A nanobody against a cupin domain protein

The starting design is a nanobody that lies across a strand, a helical stretch and several loops of its target, a cupin type-2 domain-containing protein from Novosphingobium endophyticum. All structures and outcomes here are computed, with effects on binding predicted by evaluating modelled interfaces rather than measured.

Target: MPRSDALDFPRGGIQARYIELPKDELLAVYLQQGIPGHDAQGFHRTGTLDLVLLLEGRLRLLLDEGEVVLEPGDVVVQRDTNHAWRAGDDPARCFVVVSRPEDLP

Starting nanobody: EVQLVESGGGLVQAGGSLGLSCSASGLISGFFVMGWYRQAPGKQREFVARIYSFGFAEYADTVKGRFTISRDNAKNTVYLQMNSLKPEDTAVYYCSSELNYAFRYWGQGTLVTVSS

The predicted pose of the binder on its target:
Amino acid sequence: MPRSDALDFPRGGIQARYIELPKDELLAVYLQQGIPGHDAQGFHRTGTLDLVLLLEGRLRLLLDEGEVVLEPGDVVVQRDTNHAWRAGDDPARCFVVVSRPEDLP
Amino acid sequence: EVQLVESGGGLVQAGGSLGLSCSASGLISGFFVMGWYRQAPGKQREFVARIYSFGFAEYADTVKGRFTISRDNAKNTVYLQMNSLKPEDTAVYYCSSELNYAFRYWGQGTLVTVSS
Repeated sequence: MPRSDALDFPRGGIQARYIELPKDELLAVYLQQGIPGHDAQGFHRTGTLDLVLLLEGRLRLLLDEGEVVLEPGDVVVQRDTNHAWRAGDDPARCFVVVSRPEDLP
Repeated sequence: EVQLVESGGGLVQAGGSLGLSCSASGLISGFFVMGWYRQAPGKQREFVARIYSFGFAEYADTVKGRFTISRDNAKNTVYLQMNSLKPEDTAVYYCSSELNYAFRYWGQGTLVTVSS
């Protein structure tokens, strides 16, 4: 099963887009149904270098070792880590810049 | 479960028009992003257009000016109006939606054939 045939730009390319992450209560429902590419706790990898700007809401980035809390205006650079997002009580809206560096798998 | 059902595909002559639609269900919060991708024989699936729940639309360069994406949030339905069709637009068109930009739910696809 391809991990991320959902990436719609070529290797070496870059994409900018909006995403909205569901609040935790809904995320739990969706994870029980199965989300492609995600484990039961929502951990996944994308094969990309991501710049994630939180626009609205509050967001926890869970990593294999620890977590980072984001407030609106915060930016995190995600380097193809195994990670999960938690928006808490309200959905979180982000702007993301996604790249597929030549040297990532 | 998330389900996406495409309709509207068919055979059309070059220069003609065709409208596609896709009904989506299975997300309680609705669908923040809905879009269309296509796959021609022997080629990789490629992005065509996407539209956000707030109305902003994005297009692949190859279809700008010819295709228009729209949506009806109340019906969880996305539409693709395809005008000035070319033989190169022949493909299976897939409806998509996503919770995470990297991972998409897919419909079964609808075939569009553009004859010269």

Residues are numbered sequentially along each chain, not by an antibody scheme. The binder's CDR1 meets the target's helical L26 and Y30 and the strand from Y18 to E20. CDR2 gathers around target Y18, CDR3 reaches from target R17 to I35 and P36, and framework residues cover target D8. Each variant mutates the baseline, the best design so far.

The first variant, E98R, replaces a CDR3 glutamate that forms a salt bridge with target R17. It ranks far lower, and no reliable pose emerges. Binder R50 and R104 already lie near that arginine, so turning its acidic partner into another cation probably crowds the site with positive charge.

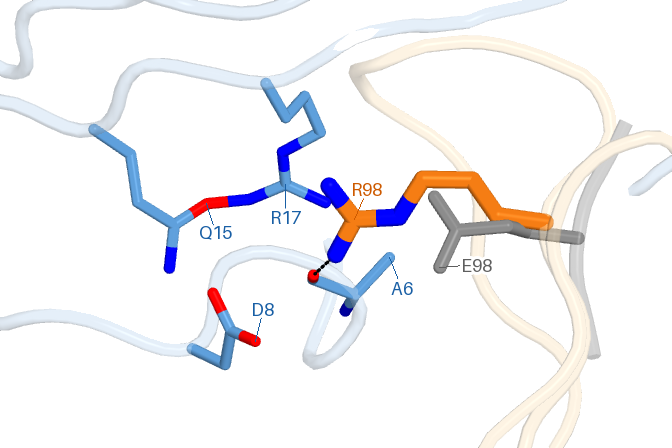
E98R near target D8, Q15 and R17, with the old side chain gray, the new one orange and target residues blue. Only one of the repeated predictions is pictured each time, with dashes for its possible hydrogen bonds; the text goes by what most predictions agree on, which may be fewer bonds.

F54Y adds a hydroxyl to a CDR2 ring that rests on target Y18. The ranking holds level, and the baseline stays. In a shifted pose, the tyrosine lies against target E20 and R93. Binder S53 gains hydrogen bonds to E20 while binder F32 loses much of its packing, changes that may offset each other.

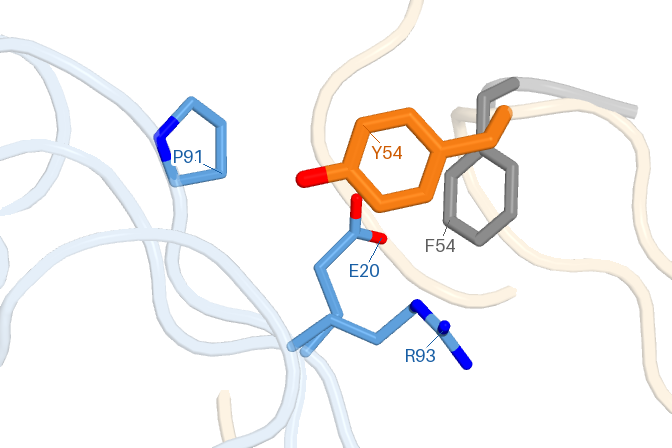
F54Y beside target E20 and R93, with the old binder overlaid on the new pose.

Y52V/L99K alters a CDR2 tyrosine that packs against target Y18 and hydrogen-bonds to its backbone, and a CDR3 leucine touching target Y30 and I35. This variant ranks far lower and yields no dependable pose. Valine cannot make the tyrosine's hydrogen bond, and lysine brings charge to a nonpolar patch. Either or both could be responsible.

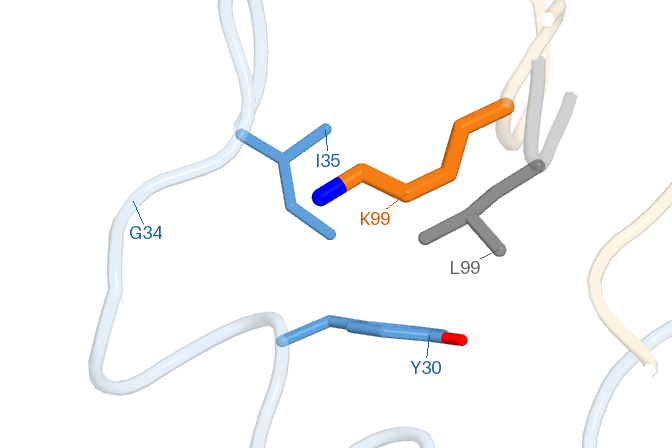
L99K with target Y30 and I35.

In I28Y/F103E, the outgoing CDR1 isoleucine touches target L26 and the CDR3 phenylalanine sits on target P36. The modelled interface deteriorates. The pose moves, and although the tyrosine still meets L26, the glutamate only grazes target I35 and P36, while binder R50 stops packing against target R17. A carboxylate seems ill suited to that nonpolar loop, but the two effects cannot be separated.

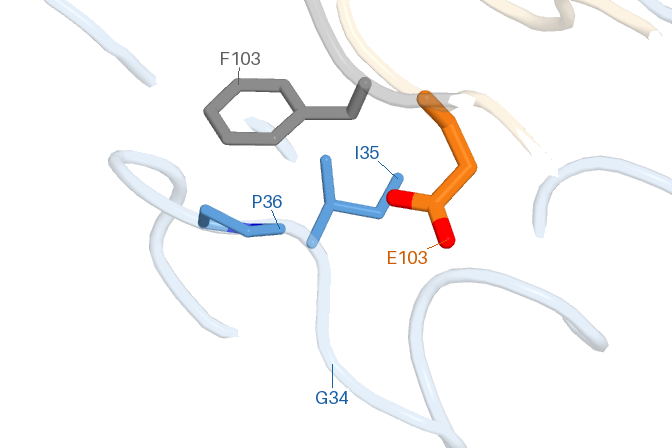
F103E near target I35 and P36, with the old binder overlaid on the new pose.

L27R/F32L changes CDR1, where L27 leans on target Y30 and F32 covers target Y18, I19, E20 and R93. The pair ranks higher and becomes the baseline. The arginine hardly reaches target Q33, whereas the leucine settles against target E20, L21 and P22. The pose shifts, bringing binder V33, Y52 and S53 into contact with E20. A closer fit along this strand may explain the gain, though this variant cannot apportion the credit.

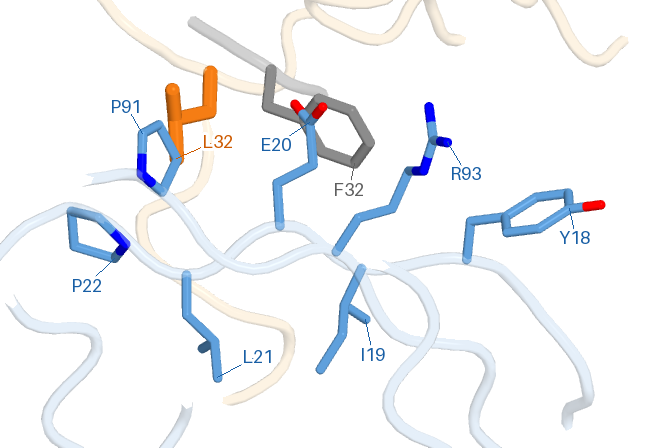
F32L among target Y18 to P22 and R93.

E98K puts lysine in place of the glutamate paired with target R17. The modelled interface deteriorates sharply, leaving no credible pose. Since lysine behaves as arginine did, the likely cause is the charge reversal they share.

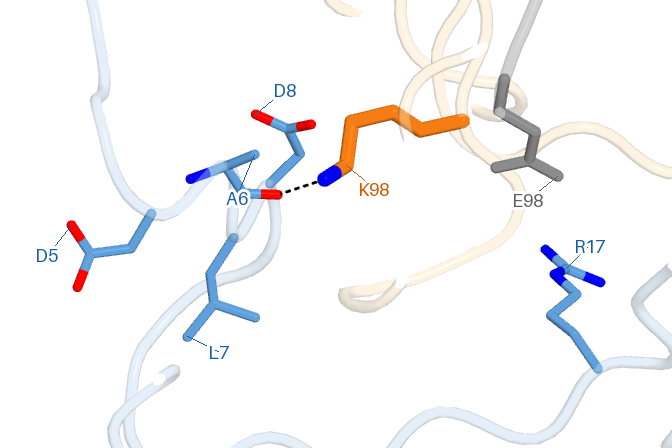
E98K near target D8 and R17.

Y101K replaces a CDR3 tyrosine that now packs against target I19 and V98 and hydrogen-bonds to target D50. The ranking is essentially unchanged, and the mutation is set aside. Lysine forms a salt bridge with D50 and keeps the V98 contact but leaves I19. Binder L99 also reaches target P22, and binder N100 bonds to target H38. The ion pair may only repay the lost packing and the cost of taking a charge out of water.

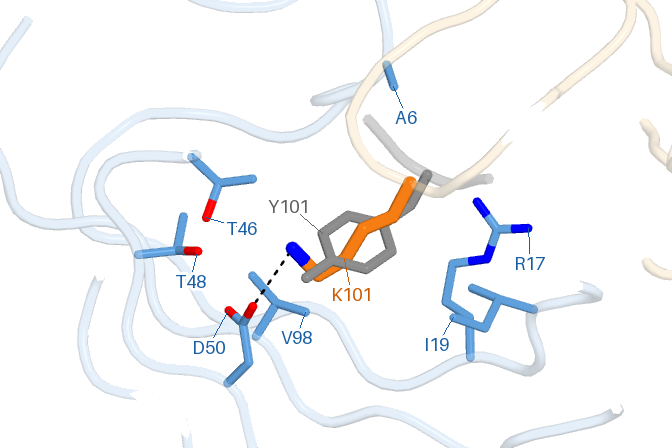
Y101K with target I19, D50 and V98.

I28H exchanges an isoleucine that, in the current pose, touches target Y30 and Q33. It ranks about the same and is not kept. Histidine rests on target V29 instead, while binder V2 meets Y30, suggesting that this helical surface accepts several roughly equivalent arrangements.

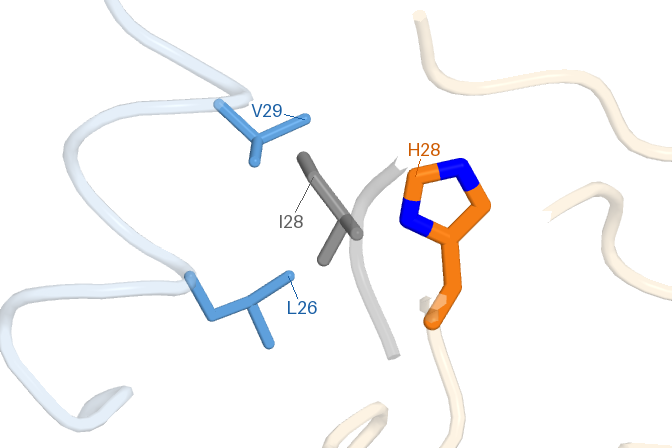
I28H beside target L26 and V29, with the old binder overlaid on the new pose.

Y101L returns to the tyrosine that contacts target I19, V98 and D50. The modelled interface improves, and the leucine is carried forward. It retains the I19 and V98 packing but gives up the D50 hydrogen bond. Elsewhere, binder V2 meets target Y30, binder N100 bonds to target H38, and binder A102 touches target H44. Taken with the lysine result, this suggests that a compact nonpolar fit matters more here than a polar link to D50.

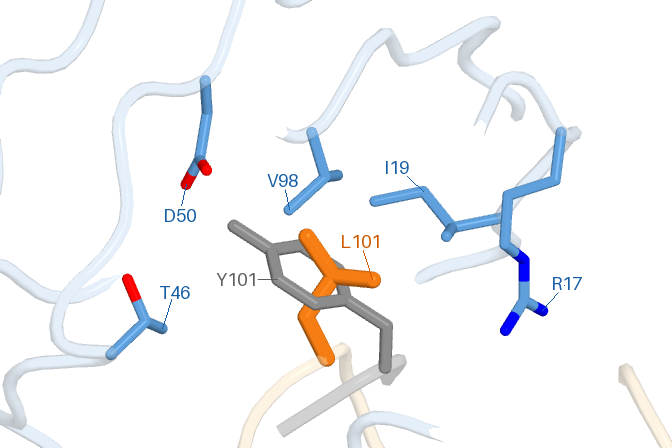
Y101L with target I19, D50 and V98.

Y105L removes a CDR3 ring lying against target Y30. The ranking barely moves, so tyrosine stays. The leucine only skims Y30, but binder L99 picks up target L27, which may make up the difference.

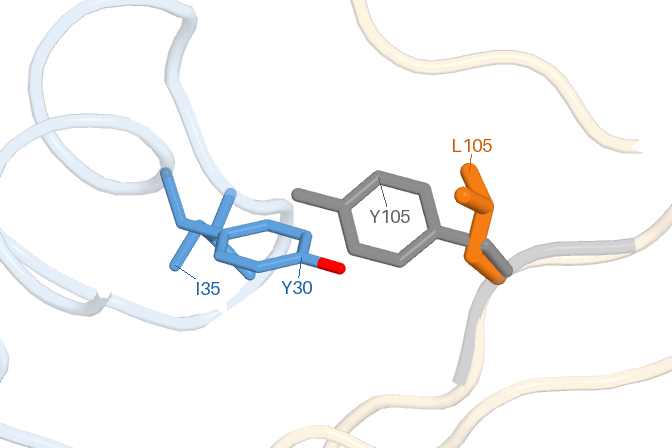
Y105L near target Y30 and I35.

V33T swaps a CDR1 valine that packs against target E20 for a polar residue of similar shape. This variant ranks higher and becomes the baseline. Threonine hydrogen-bonds to E20 through both its backbone and its side chain. The hydroxyl probably gives the glutamate a partner that a methyl group could not, without adding bulk.

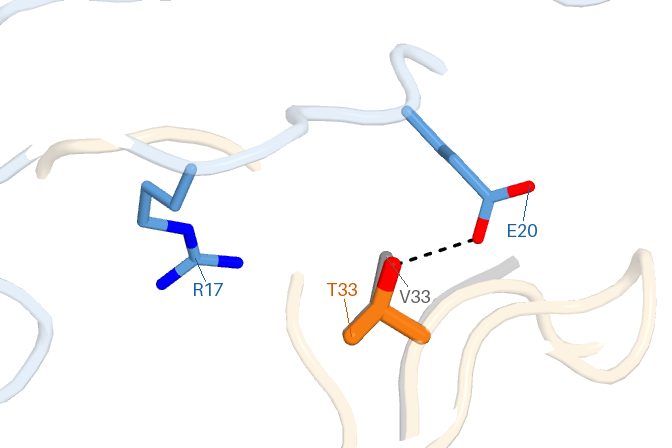
V33T with target R17 and E20.

F103I replaces the phenylalanine spanning target I35 and P36. The modelled interface deteriorates markedly. Isoleucine touches I35 and target H38 but abandons P36. Binder L32 also loses target P91, binder N100 its bond to H38, and binder R104 its salt bridge with target D8. Glutamate likewise covered P36 poorly, so a flat ring against the proline may position CDR3 in a way that hydrophobicity alone does not.

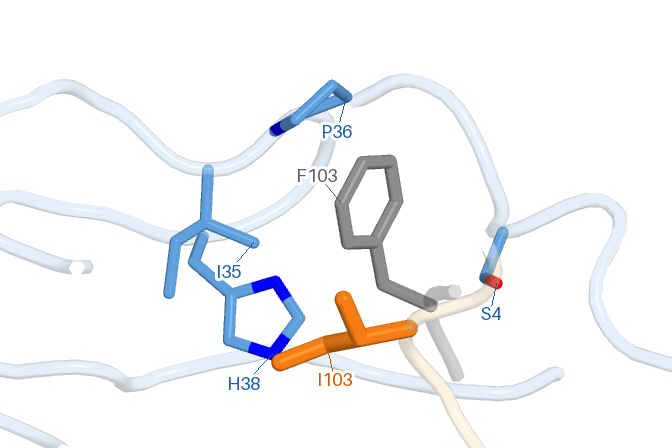
F103I with target I35, P36 and H38.

F54L concerns the CDR2 ring now touching target Y18, E20 and R93. It ranks lower. Leucine keeps only R93, and although binder S53 gains a hydrogen bond to that arginine, binder F56 comes off Y18. Because tyrosine was tolerated earlier, even without touching Y18, the useful feature appears to be the breadth of an aromatic ring.

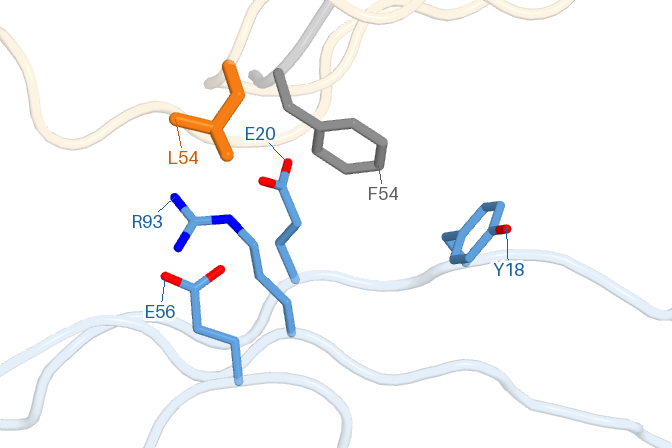
F54L with target Y18, E20 and R93.

R50S shortens a CDR2 arginine that forms a salt bridge with target D8 and packs against target R17 despite their like charges. The modelled interface deteriorates. Serine makes no lasting contact, binder Y37 loses its hydrogen bond to D8, binder F47 its packing there, and binder R104 its bond to the backbone of target A6. The arginine probably holds this target loop in place, a benefit that outweighs any repulsion from R17.

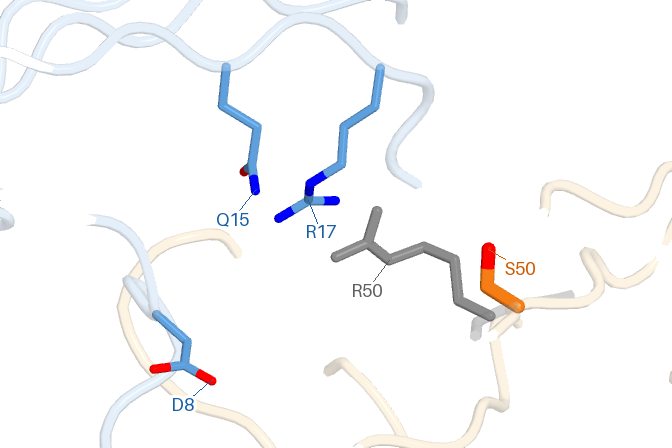
R50S near target D8 and R17.

R27L restores the original leucine where the arginine has no persistent contact with the target. The variant ranks level with the baseline, so arginine remains. Leucine packs against target V29 and Y30, to no evident advantage. This indifference suggests that F32L supplied most of the earlier paired gain, although the background has since changed.

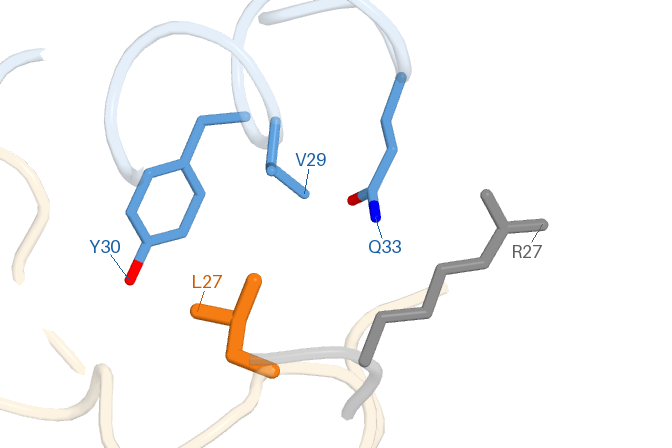
R27L beside target V29, Y30 and Q33.

E98S replaces the glutamate bridging to target R17 with a small neutral residue. It ranks far lower. Serine scarcely reaches R17, binder R50 stops packing against it, and binder F47 and R104 lose their contacts with target D8. Avoiding a positive charge is thus not enough, and the carboxylate itself seems to hold this cluster of arginines together.

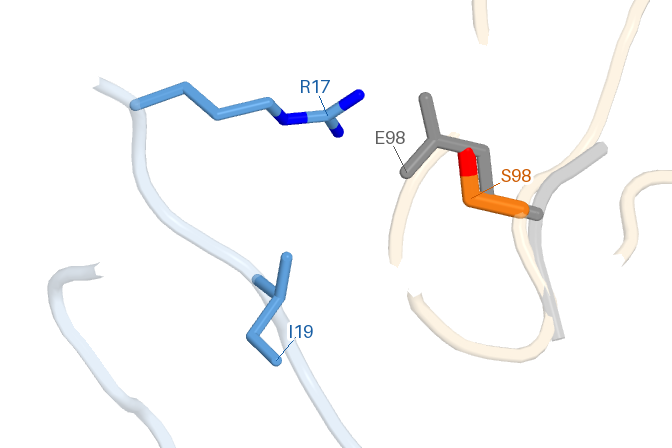
E98S with target R17 and I19.

R104K changes a CDR3 arginine that packs on target A6, bonds to its backbone and pairs with target D8, all close to target R17. The ranking shows no appreciable change, and arginine is retained. Lysine keeps the backbone bond and the proximity to R17 but loses the A6 packing and the salt bridge. That bridge appears dispensable, perhaps because binder R50 already pairs with D8.

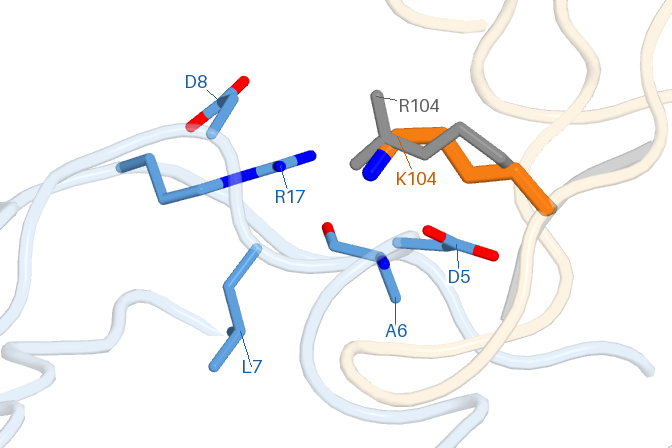
R104K with target A6, D8 and R17.

The best design overall carries L27R/F32L/V33T/Y101L. It ranks far higher than the start, and its interface is predicted with confidence.

Final nanobody: EVQLVESGGGLVQAGGSLGLSCSASGRISGFLTMGWYRQAPGKQREFVARIYSFGFAEYADTVKGRFTISRDNAKNTVYLQMNSLKPEDTAVYYCSSELNLAFRYWGQGTLVTVSS

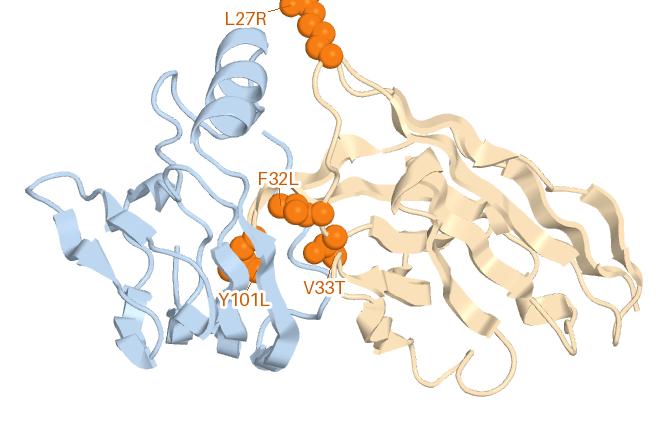
The final complex, with the target pale blue, the binder pale orange and side chains that differ from the start as orange spheres.

For this target, the predictions favor a complementary set of charges: glutamate at binder position 98 facing target R17, and arginine at binder position 50 facing target D8. They also favor aromatic rings at binder position 103, over target I35 and P36, and at binder position 54, beside target E20 and R93. Leucine suits binder position 101, against target I19 and V98, and probably position 32, against target L21 and P22. A small hydroxyl-bearing side chain at binder position 33 suits target E20. Binder Y52 and L99 are best left in place, though they were only changed together.

On the binder, positions 27, 28 and 105 tolerate the single mutations tried, and position 104 accepts either arginine or lysine. The changes predicted to weaken binding, and so to be avoided, are removing or reversing the negative charge at 98, cutting back the arginine at 50, and trading the ring at 54 or 103 for an aliphatic side chain.